Researcher: The target is a cystatin domain-containing protein from Giardia intestinalis: MLVGGWTELAPADINGKVREAAAAKIAEEVSGATIAEVIKASSQVVRGVNTMLLTRLSTGAHYIVVVWFDLKNYVVTTLKEYTGSLASFTWPIRE

The starting binder is a nanobody: QVQLVESGGGLVQAGGSLRLSCAASRSLDISYIMGWYRQAPGKQRELVADILSNGYANYADSVKGRFTIARDNAKNTAYLQMNSLKPEDTAVYYCNADRADRDSSDLWGQGTQVTVSS

Predicted structure:
Amino acid sequence: MLVGGWTELAPADINGKVREAAAAKIAEEVSGATIAEVIKASSQVVRGVNTMLLTRLSTGAHYIVVVWFDLKNYVVTTLKEYTGSLASFTWPIRE
Amino acid sequence: QVQLVESGGGLVQAGGSLRLSCAASRSLDISYIMGWYRQAPGKQRELVADILSNGYANYADSVKGRFTIARDNAKNTAYLQMNSLKPEDTAVYYCNADRADRDSSDLWGQGTQVTVSS
Repeated sequence: MLVGGWTELAPADINGKVREAAAAKIAEEVSGATIAEVIKASSQVVRGVNTMLLTRLSTGAHYIVVVWFDLKNYVVTTLKEYTGSLASFTWPIRE
Repeated sequence: QVQLVESGGGLVQAGGSLRLSCAASRSLDISYIMGWYRQAPGKQRELVADILSNGYANYADSVKGRFTIARDNAKNTAYLQMNSLKPEDTAVYYCNADRADRDSSDLWGQGTQVTVSS
């Protein structure tokens, strides 16, 4: 279990609606890029459910994406490039 | 395999109350949303209420102020307190558990009949 109530998810198991929301936002904001791979994923219960993804894009860049399900809609609330080492990657979560 | 077991349905006069329970056979991951759907004859199944493990709840407009959903995580159980019942609340009520974060089969109970007579 991660700090802040985040729980890791297998990338292969991520909800299709989360993937769709993330992909649409990435295509919109990163010049039509697509998600080549979801490298890591985690989720958190809030006033809804956050799902956070570490993605590799068709461009080769890595992005952190947070999708919030507010019990009705799936909304991307974070899209941020990750430029660090994958080997040393840690989720950008606060205490 | 997790199973959901519903109880508490029945026949009640308009203005009355019922309390439904839904117990999961094993602990659910904290990311599960537990809830209740209902289906009247000839109608589509509709969400009644759902609730997160932290107590945050959502209600259909038709039941707000009359129904209260609660969840006891230690008992893996959700409760639906139905007050001020109306004939239009008559339906089969289904417990559901689902996750917003991952693809999984929805978990469904077998349903419990609620009948509200005038």

How does it sit?

Modeller: With each chain numbered sequentially, the binder's CDR2 residues L52, N54 and Y56 cover target V45 to G48 and L71, while I33 in CDR1 meets target F69 and L71. In CDR3, A100 nestles against target V49, F69 and Y74, and D101 to D103 run along target D13 to G16. These structures and all the outcomes, however plausible, are computed rather than measured.

Researcher: Give me a call on binder mutations S31->G/D101->Y: keep, cut or indifferent?

Modeller: Cut; predicted binding worsens greatly. Binder S31 only grazes the target, but D101 touches target L9 and hydrogen-bonds to S43 and the N15 backbone. Tyrosine may be too bulky there, though the variant has no reliable pose to confirm it.

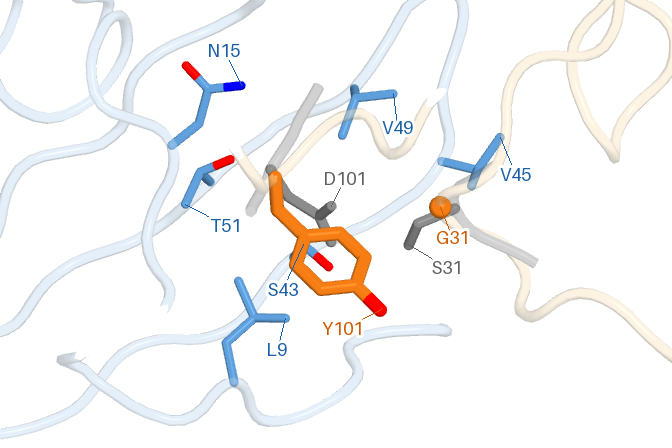
S31->G/D101->Y overlaid on the starting pose, with old side chains gray, new ones orange, and target residues including L9, N15 and S43 blue. In every panel, a dashed line is a polar contact in that particular model; a bond that most other predictions lack is treated as absent in the text.

Researcher: Is D50->E/A100->N a favourable change?

Modeller: No, it is predicted to be very unfavourable. Binder D50 merely brushes target L71, whereas A100 occupies a hydrophobic patch. No convincing complex emerges, perhaps because the larger, polar asparagine suits that patch poorly.

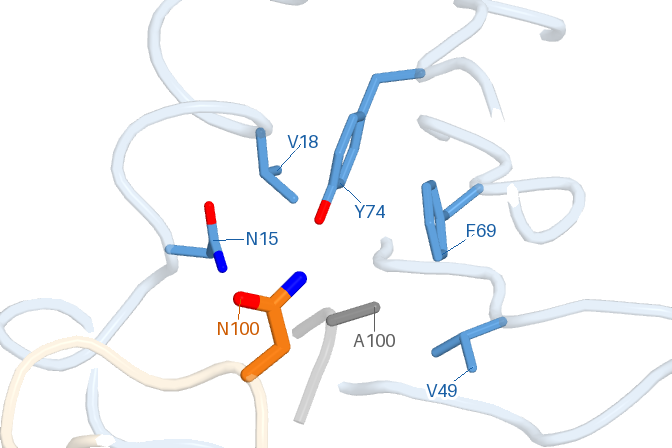
A100->N on the starting pose, with target V49, F69 and Y74.

Researcher: Could S31->D/R102->Y weaken the interaction?

Modeller: Yes, severe weakening is expected, and the placement becomes uncertain. Binder R102 forms a salt bridge with target D13 that tyrosine cannot make, and the new aspartate would put charge near target V45. Either could matter.

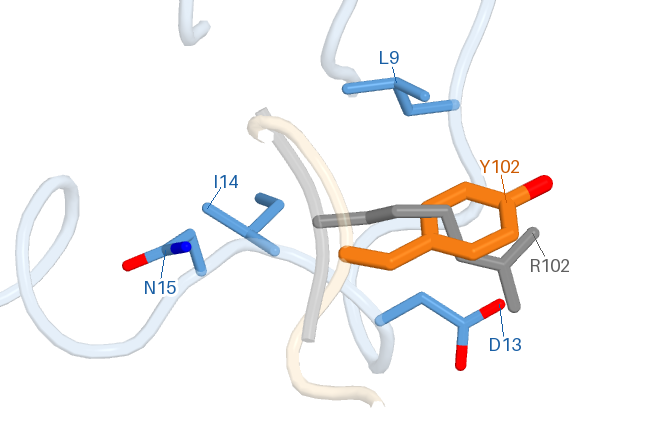
R102->Y on the starting pose, with target L9, D13 and N15.

Researcher: Is D101->F/R102->G worth synthesizing for tighter binding?

Modeller: No, it is predicted to bind far worse. This step removes the side chains that engage target S43 and D13, and glycine may also loosen the loop. Without a dependable pose, that remains inference.

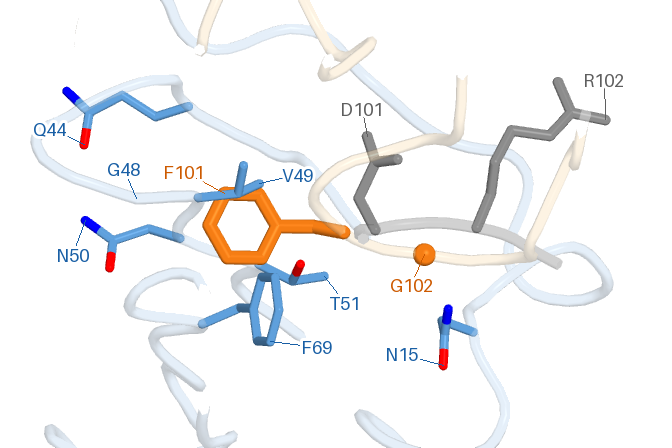
D101->F/R102->G on the starting pose, with target N15, V49 and F69.

Researcher: Is complex formation favoured or disfavoured by R102->M/D103->G?

Modeller: Neither; modelled binding is about the same, so the starting design remains the incumbent. Methionine gives up the salt bridge but lies against target L9 and D13. Glycine keeps the backbone hydrogen bond to target D13 while losing the N15 and G16 contacts, and binder D101 gains target T51. The salt bridge therefore looks replaceable, though gains and losses may be cancelling.

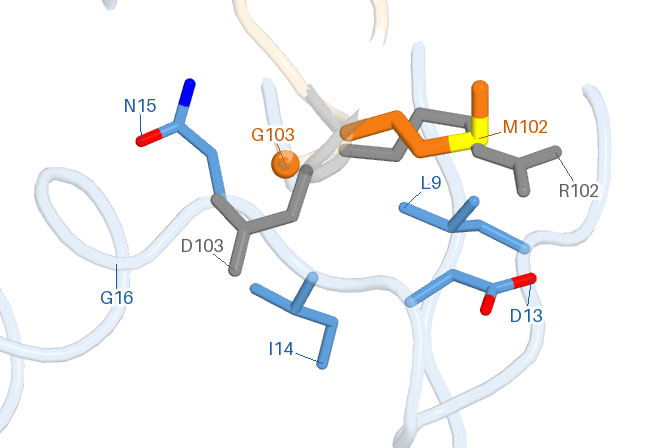
R102->M/D103->G with target L9, D13, N15 and G16.

Researcher: Should I worry about what A100->V/D101->N does to binding?

Modeller: Yes, it is predicted to fall sharply, leaving no trustworthy pose. Even these modest changes could upset a close fit: valine adds branching beside target V49 and F69, and asparagine removes the charge beside target S43.

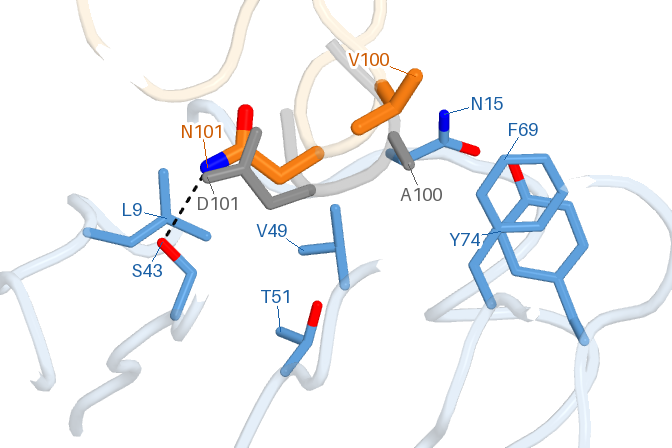
A100->V/D101->N with target S43, V49, F69 and Y74.

Researcher: Keep, cut or indifferent on I30->S/R102->Y?

Modeller: Cut; computed binding is much worse. Binder I30 only skims target V45. There is no settled pose to inspect, but a second loss with tyrosine at 102 suggests its ring fits badly near target D13.

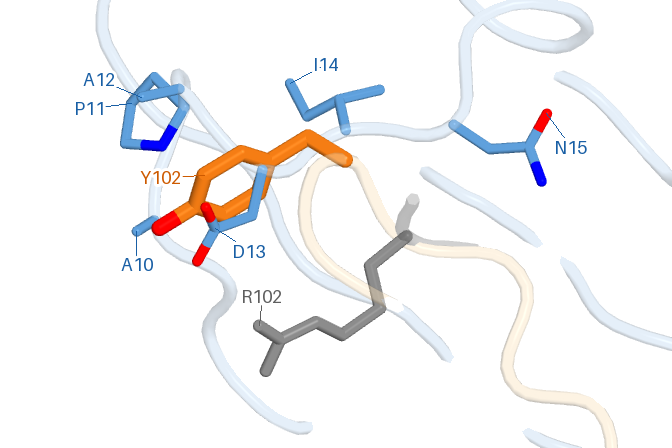
R102->Y on the starting pose, with target A10 to N15.

Researcher: Would R102->K/D103->P be favourable?

Modeller: No, strongly unfavourable in the prediction, with no clear docking. Lysine keeps the positive charge, but proline lacks a backbone NH and restricts the loop. That may disrupt the backbone pairing between binder D103 and target D13.

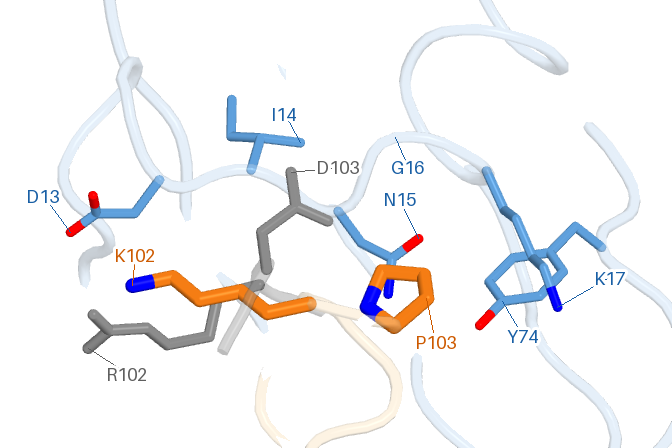
R102->K/D103->P on the starting pose, with target D13, N15 and G16.

Researcher: Could I30->R/D103->G weaken the interaction?

Modeller: Yes, weaker binding is predicted, and the pose is unresolved. Binder D103 touches target N15 and hydrogen-bonds to the G16 backbone. Glycine there is tolerated alongside M102, so either methionine compensates for it or arginine at 30 carries its own cost.

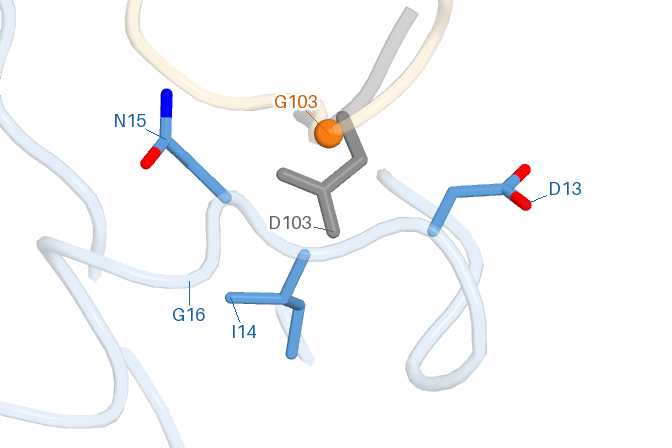
D103->G with target D13 to G16.

Researcher: Is S53->I/R102->G worth making?

Modeller: No, it is expected to bind much worse. Glycine removes the side chain paired with target D13, while isoleucine adds bulk where binder S53 just reaches target V45. No credible structure is available to distinguish the two.

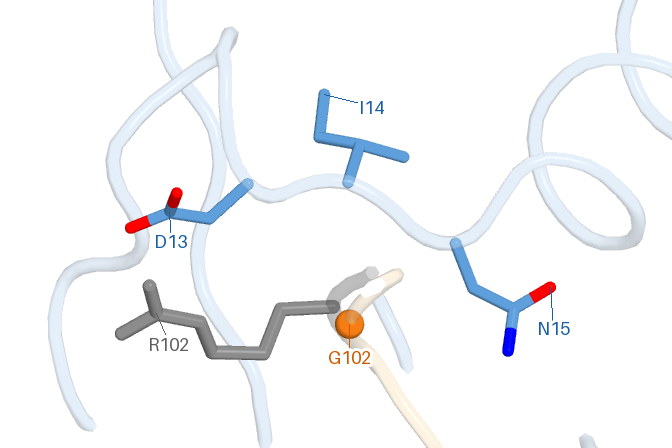
R102->G with target D13, I14 and N15.

Researcher: Does D50->E/R102->I favour or disfavour the complex?

Modeller: It is predicted to favour it greatly, and this variant becomes the incumbent. The longer glutamate now rests against target L71, although binder I33 loses its contact there. Isoleucine trades the salt bridge for packing against target L9 and D13. Better reach at 50 and a nonpolar partner for L9 are both plausible reasons, but this step doesn't separate them.

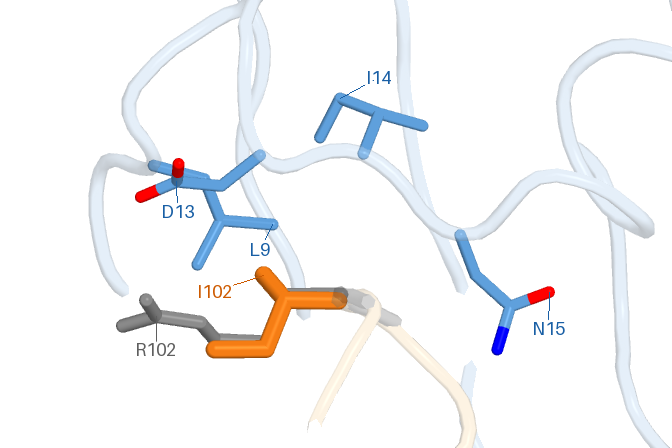
R102->I with target L9, D13 and N15.

Researcher: Should I worry about E50->L/I102->N on that incumbent?

Modeller: Yes, predicted binding drops steeply. Leucine still meets target L71 and asparagine still meets L9 and D13, while binder A100 loses target Y74. The contacts hardly explain so large a drop. Polar asparagine may suit target L9 poorly, or glutamate's charge may matter.

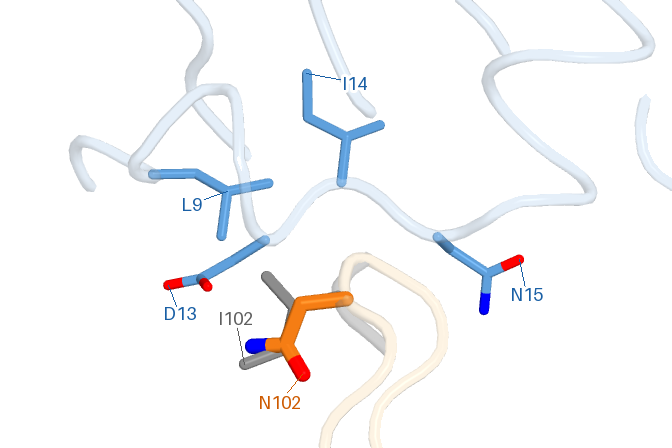
I102->N with target L9, D13 and N15.

Researcher: Your call on S31->H/I33->V: keep, cut or indifferent?

Modeller: Cut; modelled binding worsens. Histidine reaches target T7, S43 and V45, hydrogen-bonding to S43, and binder I30 settles against V45. Meanwhile, the shorter valine at 33 touches target L71 instead of F69. Losing that aromatic partner may outweigh the added contacts.

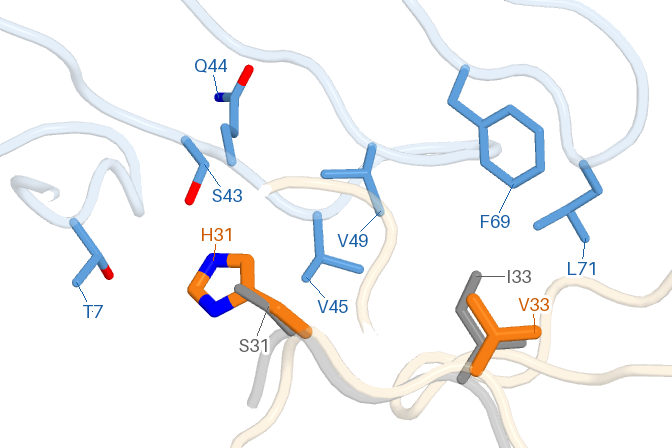
S31->H/I33->V with target T7, S43, V45, F69 and L71.

Researcher: Is A100->S/D101->F favourable for binding?

Modeller: No, the prediction is far worse than for the incumbent, with no reliable placement. Serine would bring a hydroxyl into the hydrophobic patch, and phenylalanine's side chain cannot hydrogen-bond to target S43. Both look chemically mismatched.

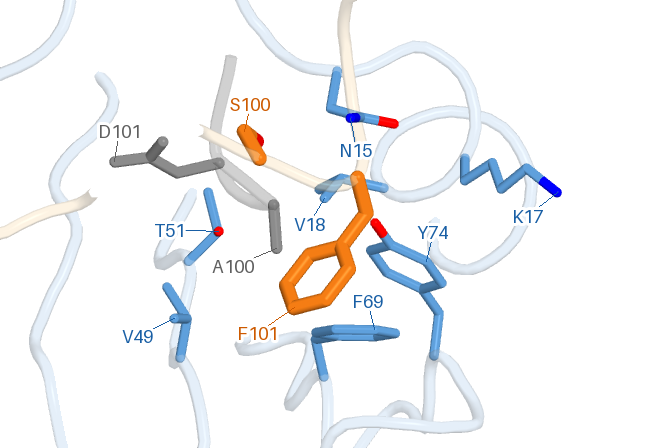
A100->S/D101->F on the incumbent's pose, with target N15, V49, F69 and Y74.

Researcher: Could S53->F/D101->Q weaken binding?

Modeller: Yes, a large loss is predicted, and the geometry is uncertain. Glutamine is polar, but longer than aspartate and uncharged, so it may miss target S43. Phenylalanine could also crowd target V45.

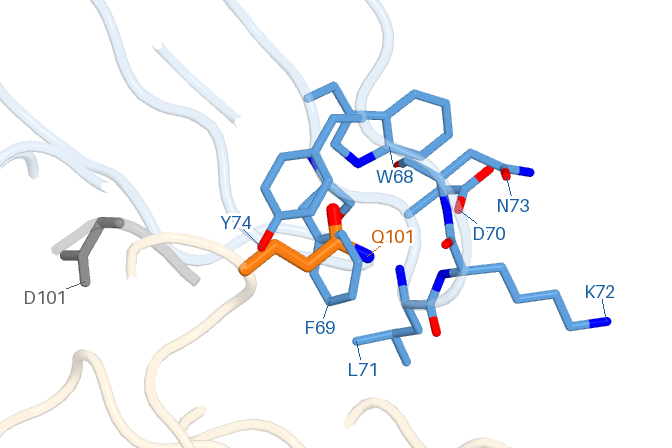
D101->Q on the incumbent's pose, with target W68 to Y74.

Researcher: Is I30->S/S31->R worth synthesizing?

Modeller: Yes, it is predicted to bind better and becomes the incumbent. Arginine extends along target T7 and V45, hydrogen-bonding to the T7 backbone and to S43, while binder S30 stays peripheral. Binder A100 and I102 gain backbone hydrogen bonds to target Y74 and N15 respectively, though I102 leaves target L9. Arginine's reach is a plausible explanation, but the mutation at 30 may contribute.

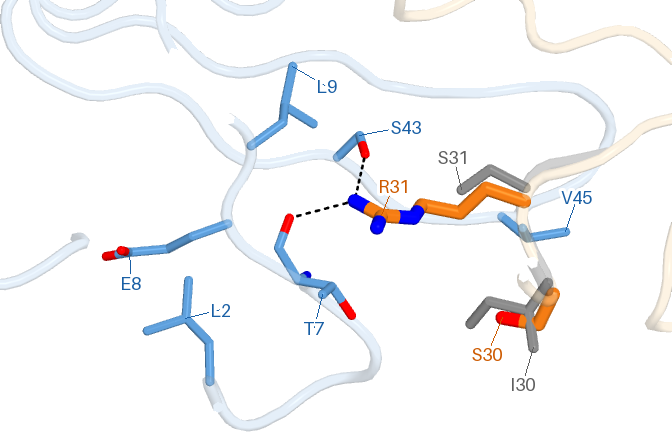
I30->S/S31->R with target T7, S43 and V45.

Researcher: Is complex formation favoured or disfavoured by R31->T/D101->W?

Modeller: Heavily disfavoured, by prediction, with no dependable pose. Both binder residues that hydrogen-bond to target S43 are replaced. Threonine probably cannot span arginine's distance, and tryptophan is far larger than aspartate.

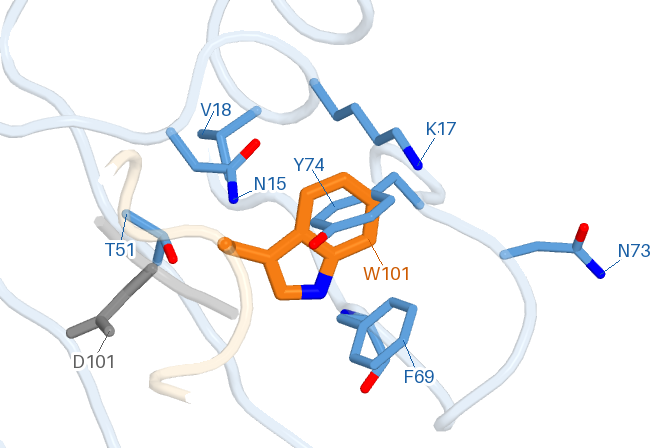
D101->W on the incumbent's pose, with target N15, T51, F69 and Y74.

Researcher: Should I worry about Y56->Q/I102->Y?

Modeller: Yes, binding is expected to be much weaker, and no firm pose emerges. Glutamine removes the binder ring lying against target R47 and L71. Tyrosine at 102 again accompanies a large loss, so the cost of changing Y56 alone is unknown.

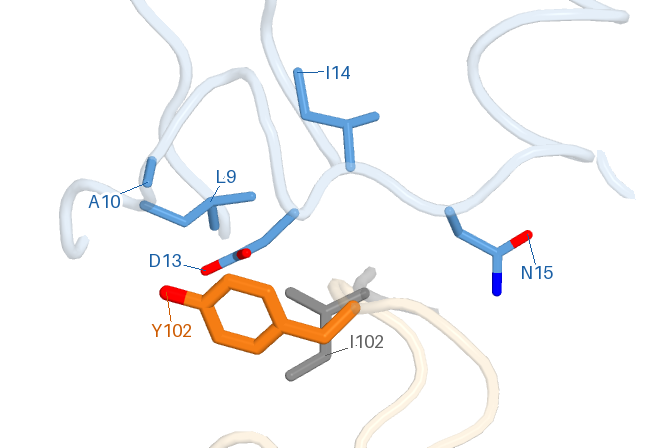
I102->Y on the incumbent's pose, with target L9, D13 and N15.

Researcher: Which design comes out best overall?

Modeller: The one carrying I30->S/S31->R/D50->E/R102->I, which has a confidently modelled interface and is predicted to bind far better than the start: QVQLVESGGGLVQAGGSLRLSCAASRSLDSRYIMGWYRQAPGKQRELVAEILSNGYANYADSVKGRFTIARDNAKNTAYLQMNSLKPEDTAVYYCNADRADIDSSDLWGQGTQVTVSS

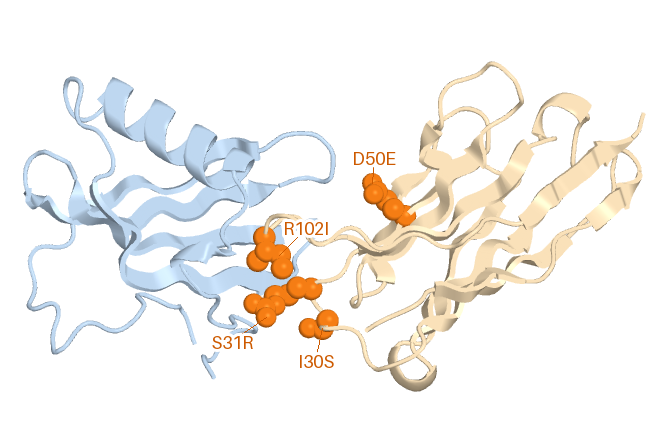
The whole final complex, with the target pale blue, the binder pale orange and side chains that differ from the start as orange spheres.

Researcher: What does this target want from a binder?

Modeller: The predictions favour a CDR3 whose backbone pairs with target D13 and N15, carrying small, nonpolar A100 against target V49 and F69, D101 bonded to S43, aliphatic I102 beside D13, and D103 reaching G16. Around it, they favour a long hydrogen-bond donor, R31, for target T7 and S43, hydrophobic I33 on F69, and E50 on L71, with binder L52, N54 and Y56 covering target V45 to G48.

Every step pairs two mutations, so individual preferences are inferred. Still, the predictions argue against replacing binder D101, enlarging A100, shortening I33 or adding bulk at 53, and against tyrosine, glycine or asparagine at 102 or proline at 103.